A glutamate on one of the target's helices stood out at this site, offering its negative charge beside a run of small and hydrophobic side chains. The target was tetracycline repressor protein class E from Amycolatopsis, and the binder was a 71-residue miniprotein that met it with two helices and an N-terminal loop.

Target sequence: MLKTALAILRQYGLADLSMRRVATELEVRPSALYWHFTNKQALLTAMADTVLSGVAPRSPRMRWDRQLERLAVDLRAALLAVTDGAELVSISQASGLSSAAVGDHLVAAARRGGLSARDAAAVRTAVWQLVIGLTIEQQTRAQMAGIGALPPSDREFDREFADGLALILDGARHRLPGEGQ

Starting binder: MSRKATEEERARLMRKWAEYKKNRAALHRAGDESFAAGGTPESRRRVDEAFERYEKALREFKREMARVKAS

Here is the predicted structure of the unmutated complex.
Amino acid sequence: MLKTALAILRQYGLADLSMRRVATELEVRPSALYWHFTNKQALLTAMADTVLSGVAPRSPRMRWDRQLERLAVDLRAALLAVTDGAELVSISQASGLSSAAVGDHLVAAARRGGLSARDAAAVRTAVWQLVIGLTIEQQTRAQMAGIGALPPSDREFDREFADGLALILDGARHRLPGEGQ
Amino acid sequence: MSRKATEEERARLMRKWAEYKKNRAALHRAGDESFAAGGTPESRRRVDEAFERYEKALREFKREMARVKAS
Repeated sequence: MLKTALAILRQYGLADLSMRRVATELEVRPSALYWHFTNKQALLTAMADTVLSGVAPRSPRMRWDRQLERLAVDLRAALLAVTDGAELVSISQASGLSSAAVGDHLVAAARRGGLSARDAAAVRTAVWQLVIGLTIEQQTRAQMAGIGALPPSDREFDREFADGLALILDGARHRLPGEGQ
Repeated sequence: MSRKATEEERARLMRKWAEYKKNRAALHRAGDESFAAGGTPESRRRVDEAFERYEKALREFKREMARVKAS
């Protein structure tokens, strides 16, 4: 079921994904899908969890801020690897059913660095919103350019991501005891 | 070869894009409000309604993209 839903997503995008289309591709009645997934939102959450399944801490020896950076880079790469991947993850989170695994990894890395629970949650939120928001815009603009509706973008999305992440990490480091904290 | 979109086609597409972004934001607000309310049946119904509006806006945006492509 998930493989077929992900194949529909990759080929046609999120707008063409429906419980009926998935059932048609599997040659089953829609009731068979509802046995496994209560509704479309539950299916989308399972798909989002699959897209994010490889985003995990790299090494326990890595510096906490490097671990945050790596998690953010890996998250962005996972979203870019799938058509409408950022949109999928965004709407599954909004439905309240999304996996917290990547968010927990971000908080854990920040806490290992000595940030308070409040500041670690703020870092997680800032990183998450940067990656999701920027990647949604990148994927949507690329689709519009591909059909001739916009010129190719002059935005440097890789640089915007790197700069935004660097500012978040600088802020996180500044929260630690030291010069002006 | 894809032709370039007319100014009217681009304007319609940008309006649909703005509308679907607006409905995505509304879905996130409904989700946040439902979490704050403890997931009550009423708050869950509001999330479902916001999700339906978001989906409609997304389909309208994609339909407009398809019109531009097929020209």

The glutamate was the target's Glu87, contacted by the binder's Tyr20, Arg24 and Tyr54. Each mutant carried a few replacements in the binder and was compared with the template, the best design up to that point. All structures and effects came from computation, and none from experiment.

R24Q+D48E+F61Y was predicted to be strongly deleterious. Arg24, on the first helix, had formed a salt bridge with target Glu87 and rested against Ile136, whereas glutamine kept only a hydrogen bond to Glu87. On the second helix, Glu48 lost the hydrogen bond to target Gln41, and Tyr61 reached target Met144 but no longer Thr140. Each replacement gave something up, so none could be blamed alone.

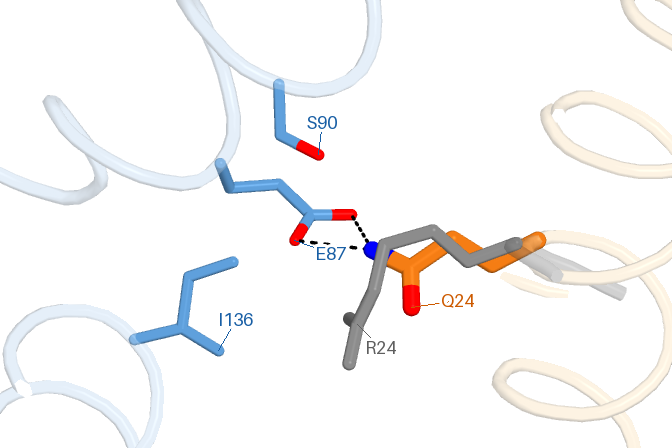
R24Q near target Glu87, Ser90 and Ile136, with the old side chain in gray, the new one in orange and target residues in blue. In every panel, a dashed line is a polar contact in that particular model; the discussion ignores those that don't recur across predictions.

Computed binding went down sharply with K4N+M14R+K69R. Asn4, like the lysine before it, only grazed target Gly148, and Arg69 preserved the contact with target Ile147. The clearest change was on the first helix, where Met14 had lain against target Leu150 and arginine found no stable partner. A charged side chain was probably a poor match for that hydrophobic spot.

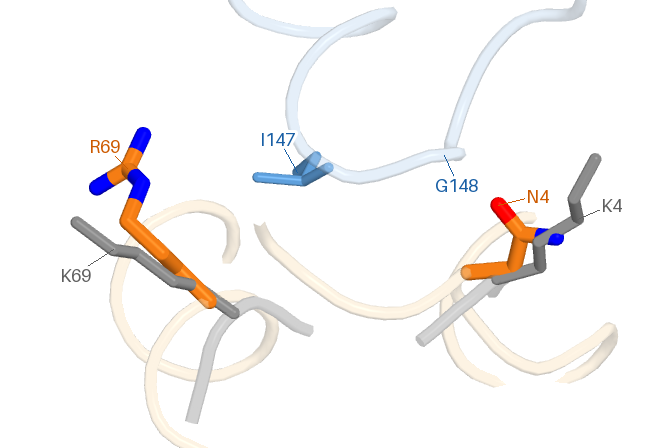
K69R and K4N with target Ile147 and Gly148.

S2I+K4P+L27Y was computed to be favorable and became the template. In the loop, Ile2 settled against target Ile147, which serine had hardly reached, while Pro4 remained peripheral. On the first helix, Tyr27 retained leucine's contacts with target Ile91 and Ala94, added packing against Gln41, and hydrogen-bonded to Gln41 and the Ile91 backbone. Either the hydrophobic contact in the loop or the tyrosine's mix of ring and hydroxyl could have supplied the gain.

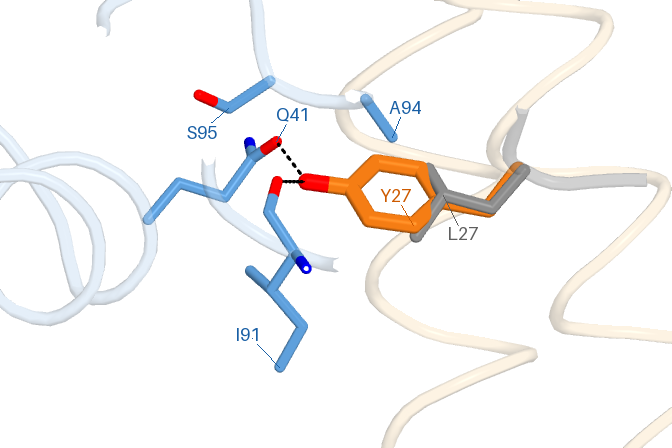
L27Y among target Gln41, Ile91, Ala94 and Ser95.

F51T+V68I was inferior by the score. Phe51, on the second helix, had covered target Gln41 and Leu44, but the short threonine scarcely reached Gln41, and the binder's Tyr27 and Asp48 also lost contacts with that residue. Ile68 met target Ile147 just as valine had, making the missing ring the likelier cause.

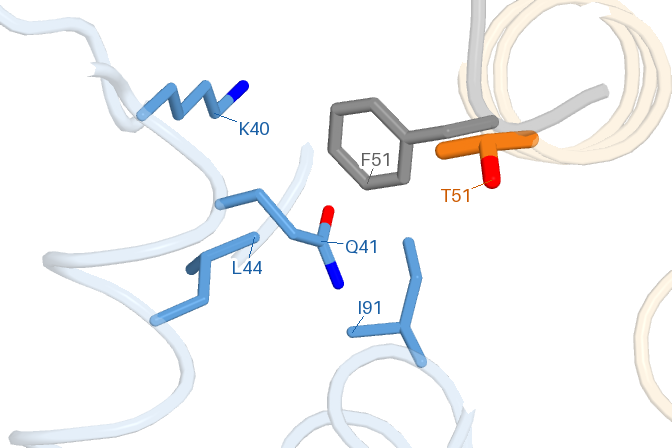
F51T with target Lys40, Gln41, Leu44 and Ile91.

The mutant A5S+Y54W was computed to be highly unfavorable. Ala5 had tied the binder's loop to the target through a backbone hydrogen bond with Gly148 and contact with Ala149, and both disappeared with serine. On the second helix, Trp54 stayed against target Ile91 and reached Leu14 but lacked tyrosine's hydrogen bond to Glu87. Two separate anchors had thus been loosened together.

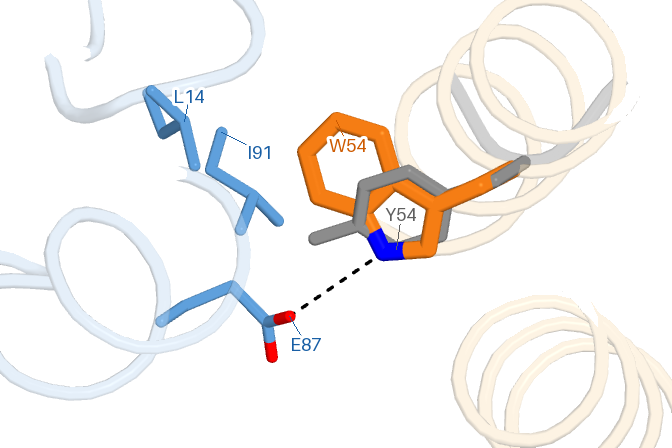
Y54W beside target Leu14, Glu87 and Ile91.

With V47T+Y54W+M65A, computed binding fell steeply. Position 47 remained at the margin. Trp54 spread over target Leu14, Leu44 and Ile91, again without bonding to Glu87. Farther along the second helix, Met65 had lain across target Gln143, Met144 and Ile147, and alanine was too short to do more than brush Ile147. The tryptophan's extra packing apparently could not offset these losses.

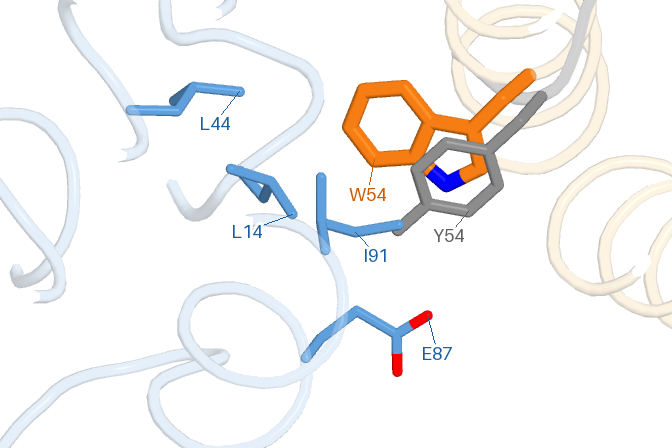
Y54W with target Leu14, Leu44, Glu87 and Ile91.

R3Y+K62L was predicted to be very deleterious. Arg3 had been only loosely associated with the target, and tyrosine made no lasting contact. Lys62, on the second helix, had formed a salt bridge with target Asp84 and a hydrogen bond with Gln143. Leucine could make neither, though it touched target Leu14 and Ala15. This suggested that the charged tip of lysine was worth more here than added hydrophobic surface.

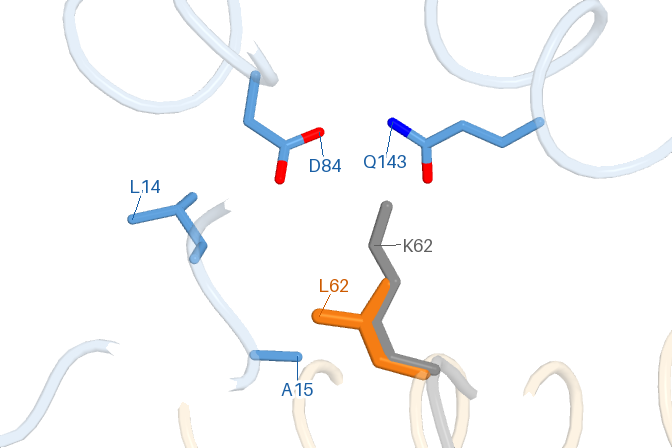
K62L amid target Leu14, Ala15, Asp84 and Gln143.

M14Q+H28N was far inferior by the score. Gln14 largely withdrew from the hydrophobic pair that methionine had touched, target Met144 and Leu150. His28, on the first helix, had hydrogen-bonded to both the side chain and backbone of target Ser90 while lying against Gln93 and Ala94. Asparagine lost both bonds, perhaps because its polar atoms did not reach as far.

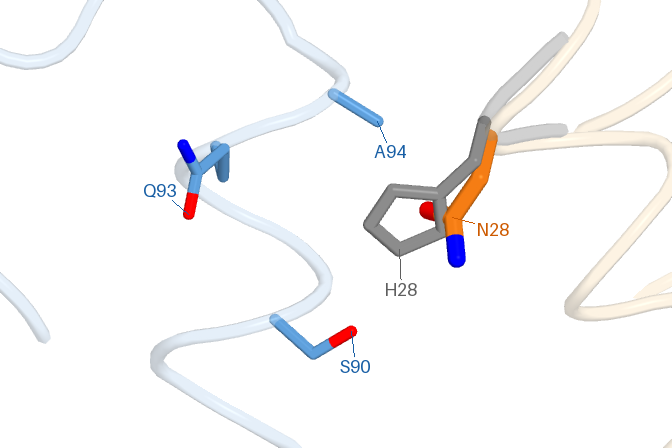
H28N facing target Ser90, Gln93 and Ala94.

A large drop in computed binding followed W17Q+H28Y+R59F. The broad ring of Trp17, on the first helix, had spanned target Glu137, Thr140, Arg141 and Met144, a surface that glutamine hardly touched. Tyr28 kept a hydrogen bond to target Ser90 but lost the backbone bond and the Ala94 contact. Phe59 gained packing against target Leu14 and Lys40, which was evidently too little compensation.

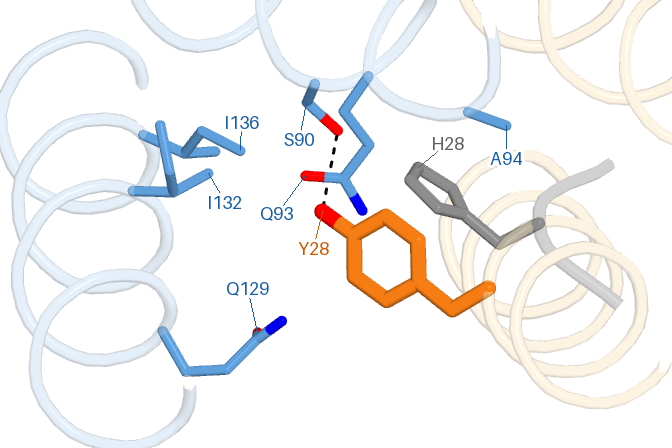
H28Y with target Ser90, Gln93, Ala94, Gln129, Ile132 and Ile136.

F51T+Y54K was computed to be strongly unfavorable. No reliable binding arrangement emerged, so its contacts could not be read. In the template, Phe51 had covered target Gln41 and Leu44, while Tyr54 had touched Ile91 and bonded to Glu87. Removing both neighboring rings plausibly left this part of the second helix without a seat, even though lysine's charge might have seemed suited to Glu87.

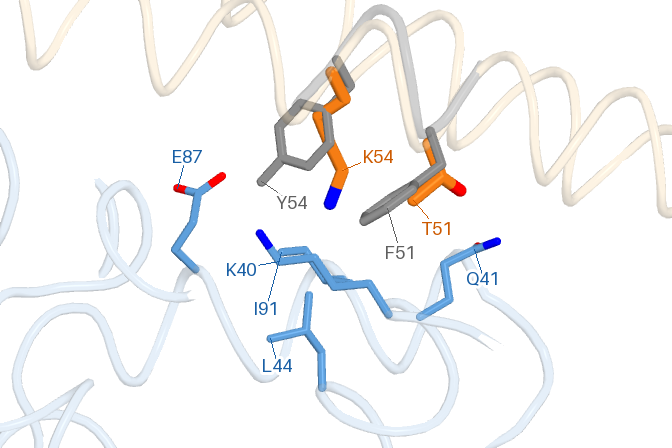
F51T+Y54K laid onto the template's pose, with target Lys40, Gln41, Leu44, Glu87 and Ile91.

Y20W+H28Q was predicted to be beneficial, and both replacements were carried into the new template. On the first helix, Trp20 packed against target Glu87 and hydrogen-bonded to it, as tyrosine had, and the binder's Arg24 and Tyr54 gained packing there. Gln28, longer than asparagine, kept both bonds to target Ser90 but lost histidine's packing, while Tyr27 lost its hydrogen bonds. A closer fit around Glu87 may have outweighed those costs.

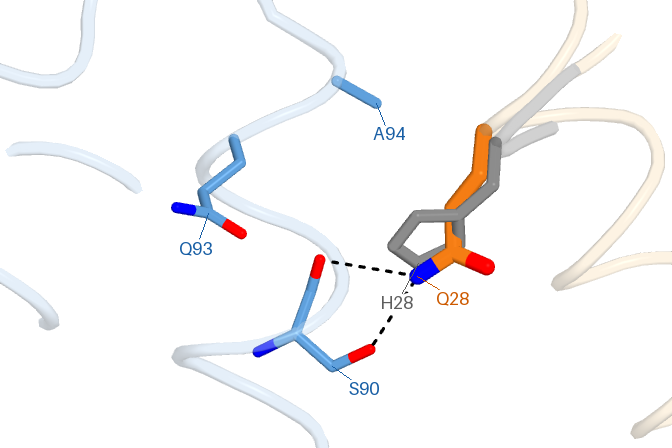
H28Q next to target Ser90, Gln93 and Ala94.

Computed binding went down with R59K+F61L. Position 59 stayed positively charged and only skimmed target Ala15. Phe61 had rested on target Thr140 and Met144, whereas leucine made just a glancing contact with Met144. Hydrophobicity alone seemed insufficient here without the reach of the ring.

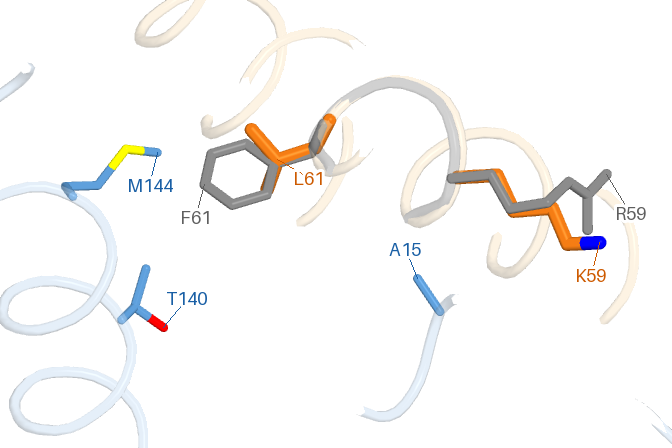
F61L and R59K with target Ala15, Thr140 and Met144.

E55D+L58A was predicted to be neutral, and the template was retained. Asp55, though shorter than glutamate, maintained the salt bridge to target Lys40. Ala58 gave up leucine's packing against target Leu14 and Ala15, while the binder's Tyr27 regained its contacts with target Gln41. Either Leu58 contributed little or its loss was balanced elsewhere.

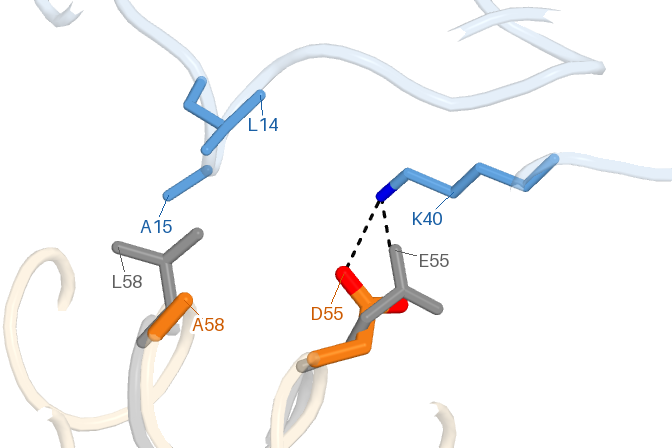
E55D and L58A near target Leu14, Ala15 and Lys40.

L13I+E55K was computed to be unfavorable. Ile13, on the first helix, touched target Met144 as leucine had. Lys55, however, placed a positive charge opposite target Lys40 and abolished the salt bridge. Set beside the tolerated aspartate, this suggested that charge mattered more than length at position 55.

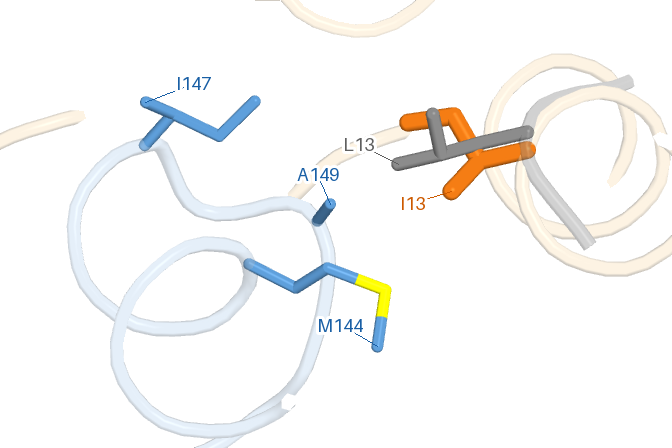
L13I with target Met144, Ile147 and Ala149.

W17S+F51E was inferior by the score. Ser17 left the target surface from Glu137 to Met144 without tryptophan's cover. Glu51 hydrogen-bonded to target Gln41 and still lay against it, but lost phenylalanine's contacts with Lys40 and Leu44. The new polar bond apparently did not make up for the removal of two aromatic side chains.

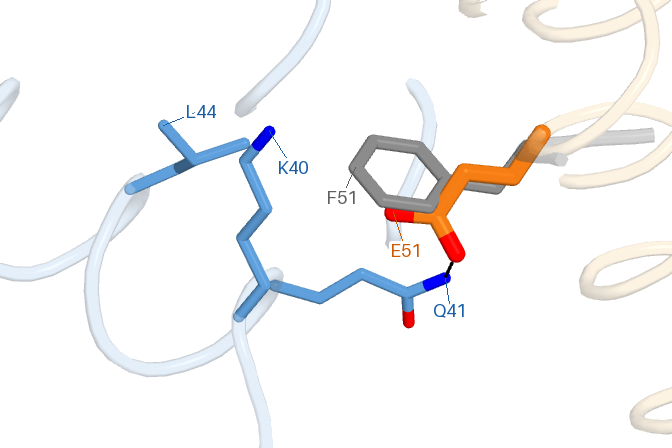
F51E facing target Lys40, Gln41 and Leu44.

Y27F+Y54W+V68I left computed binding essentially unchanged and was not adopted. Phe27 touched target Ile91 and Ala94 like Tyr27, whose hydroxyl had no bonds to lose in this template. Ile68 preserved the contact with target Ile147. This time Trp54 hydrogen-bonded to target Glu87 while packing against Leu14 and Ile91. Tryptophan could therefore be accommodated, and its earlier poor results may have reflected the missing bond or the accompanying replacements.

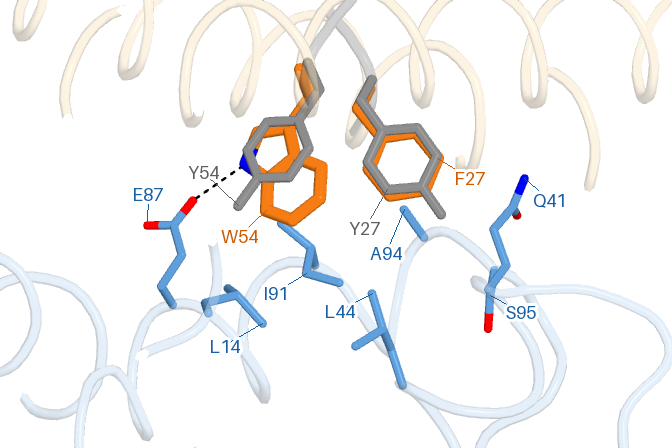
Y54W and Y27F with target Leu14, Gln41, Leu44, Glu87, Ile91, Ala94 and Ser95.

Q28H+V68I was superior by the score and became the template. The restored His28 kept both hydrogen bonds to target Ser90 and recovered packing against Ser90, Gln93 and Ala94. The binder's Tyr27 re-engaged target Gln41, although Trp20 lost its hydrogen bond to target Glu87. Since Ile68 added no new contact, histidine was the more plausible source of the gain, which hinted that Trp20 had driven the earlier benefit of Y20W+H28Q.

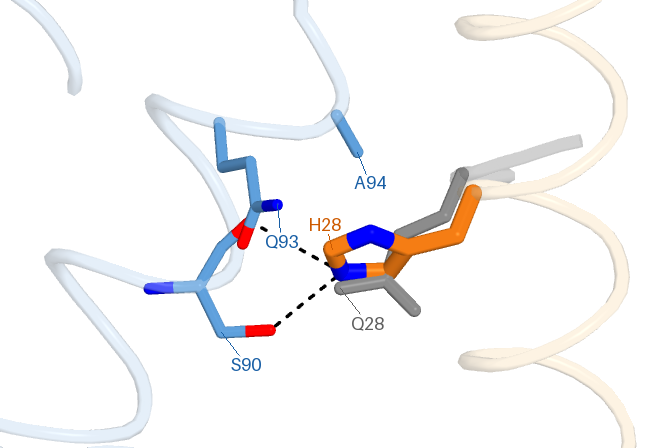
Q28H against target Ser90, Gln93 and Ala94.

That mutant was the best design overall, differing from the start by S2I+K4P+Y20W+L27Y+V68I. Its predicted binding was far better than the starting binder's, and its interface was modelled with confidence.

Final binder: MIRPATEEERARLMRKWAEWKKNRAAYHRAGDESFAAGGTPESRRRVDEAFERYEKALREFKREMARIKAS

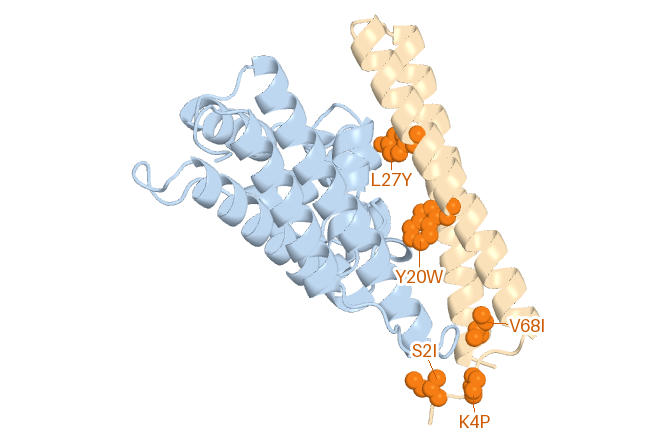
The final complex, with the target in pale blue, the binder in pale orange and side chains that differ from the start as orange spheres.

Because replacements always came in groups, the preferences of individual positions remained inferences. Around target Glu87, the predictions favored arginine at binder position 24, tryptophan at 20 and a hydrogen-bonding aromatic at 54. They also favored an acid at 55 opposite target Lys40, lysine at 62 opposite target Asp84, and histidine at 28, which both bonded to target Ser90 and packed around it.

Elsewhere the predictions favored broad nonpolar contact: Phe51 over target Gln41 and Leu44, an aromatic at 27 over target Ile91 and Ala94, and Trp17, Phe61 and Met65 around target Met144. The binder's Ile2, Ala5 and Met14 suited the target stretch from Ile147 to Leu150, while position 58 appeared more forgiving. The changes to avoid, by these predictions, were shrinking the large interface side chains or making them polar, and removing or reversing the charges that paired with the target's Lys40, Asp84 and Glu87.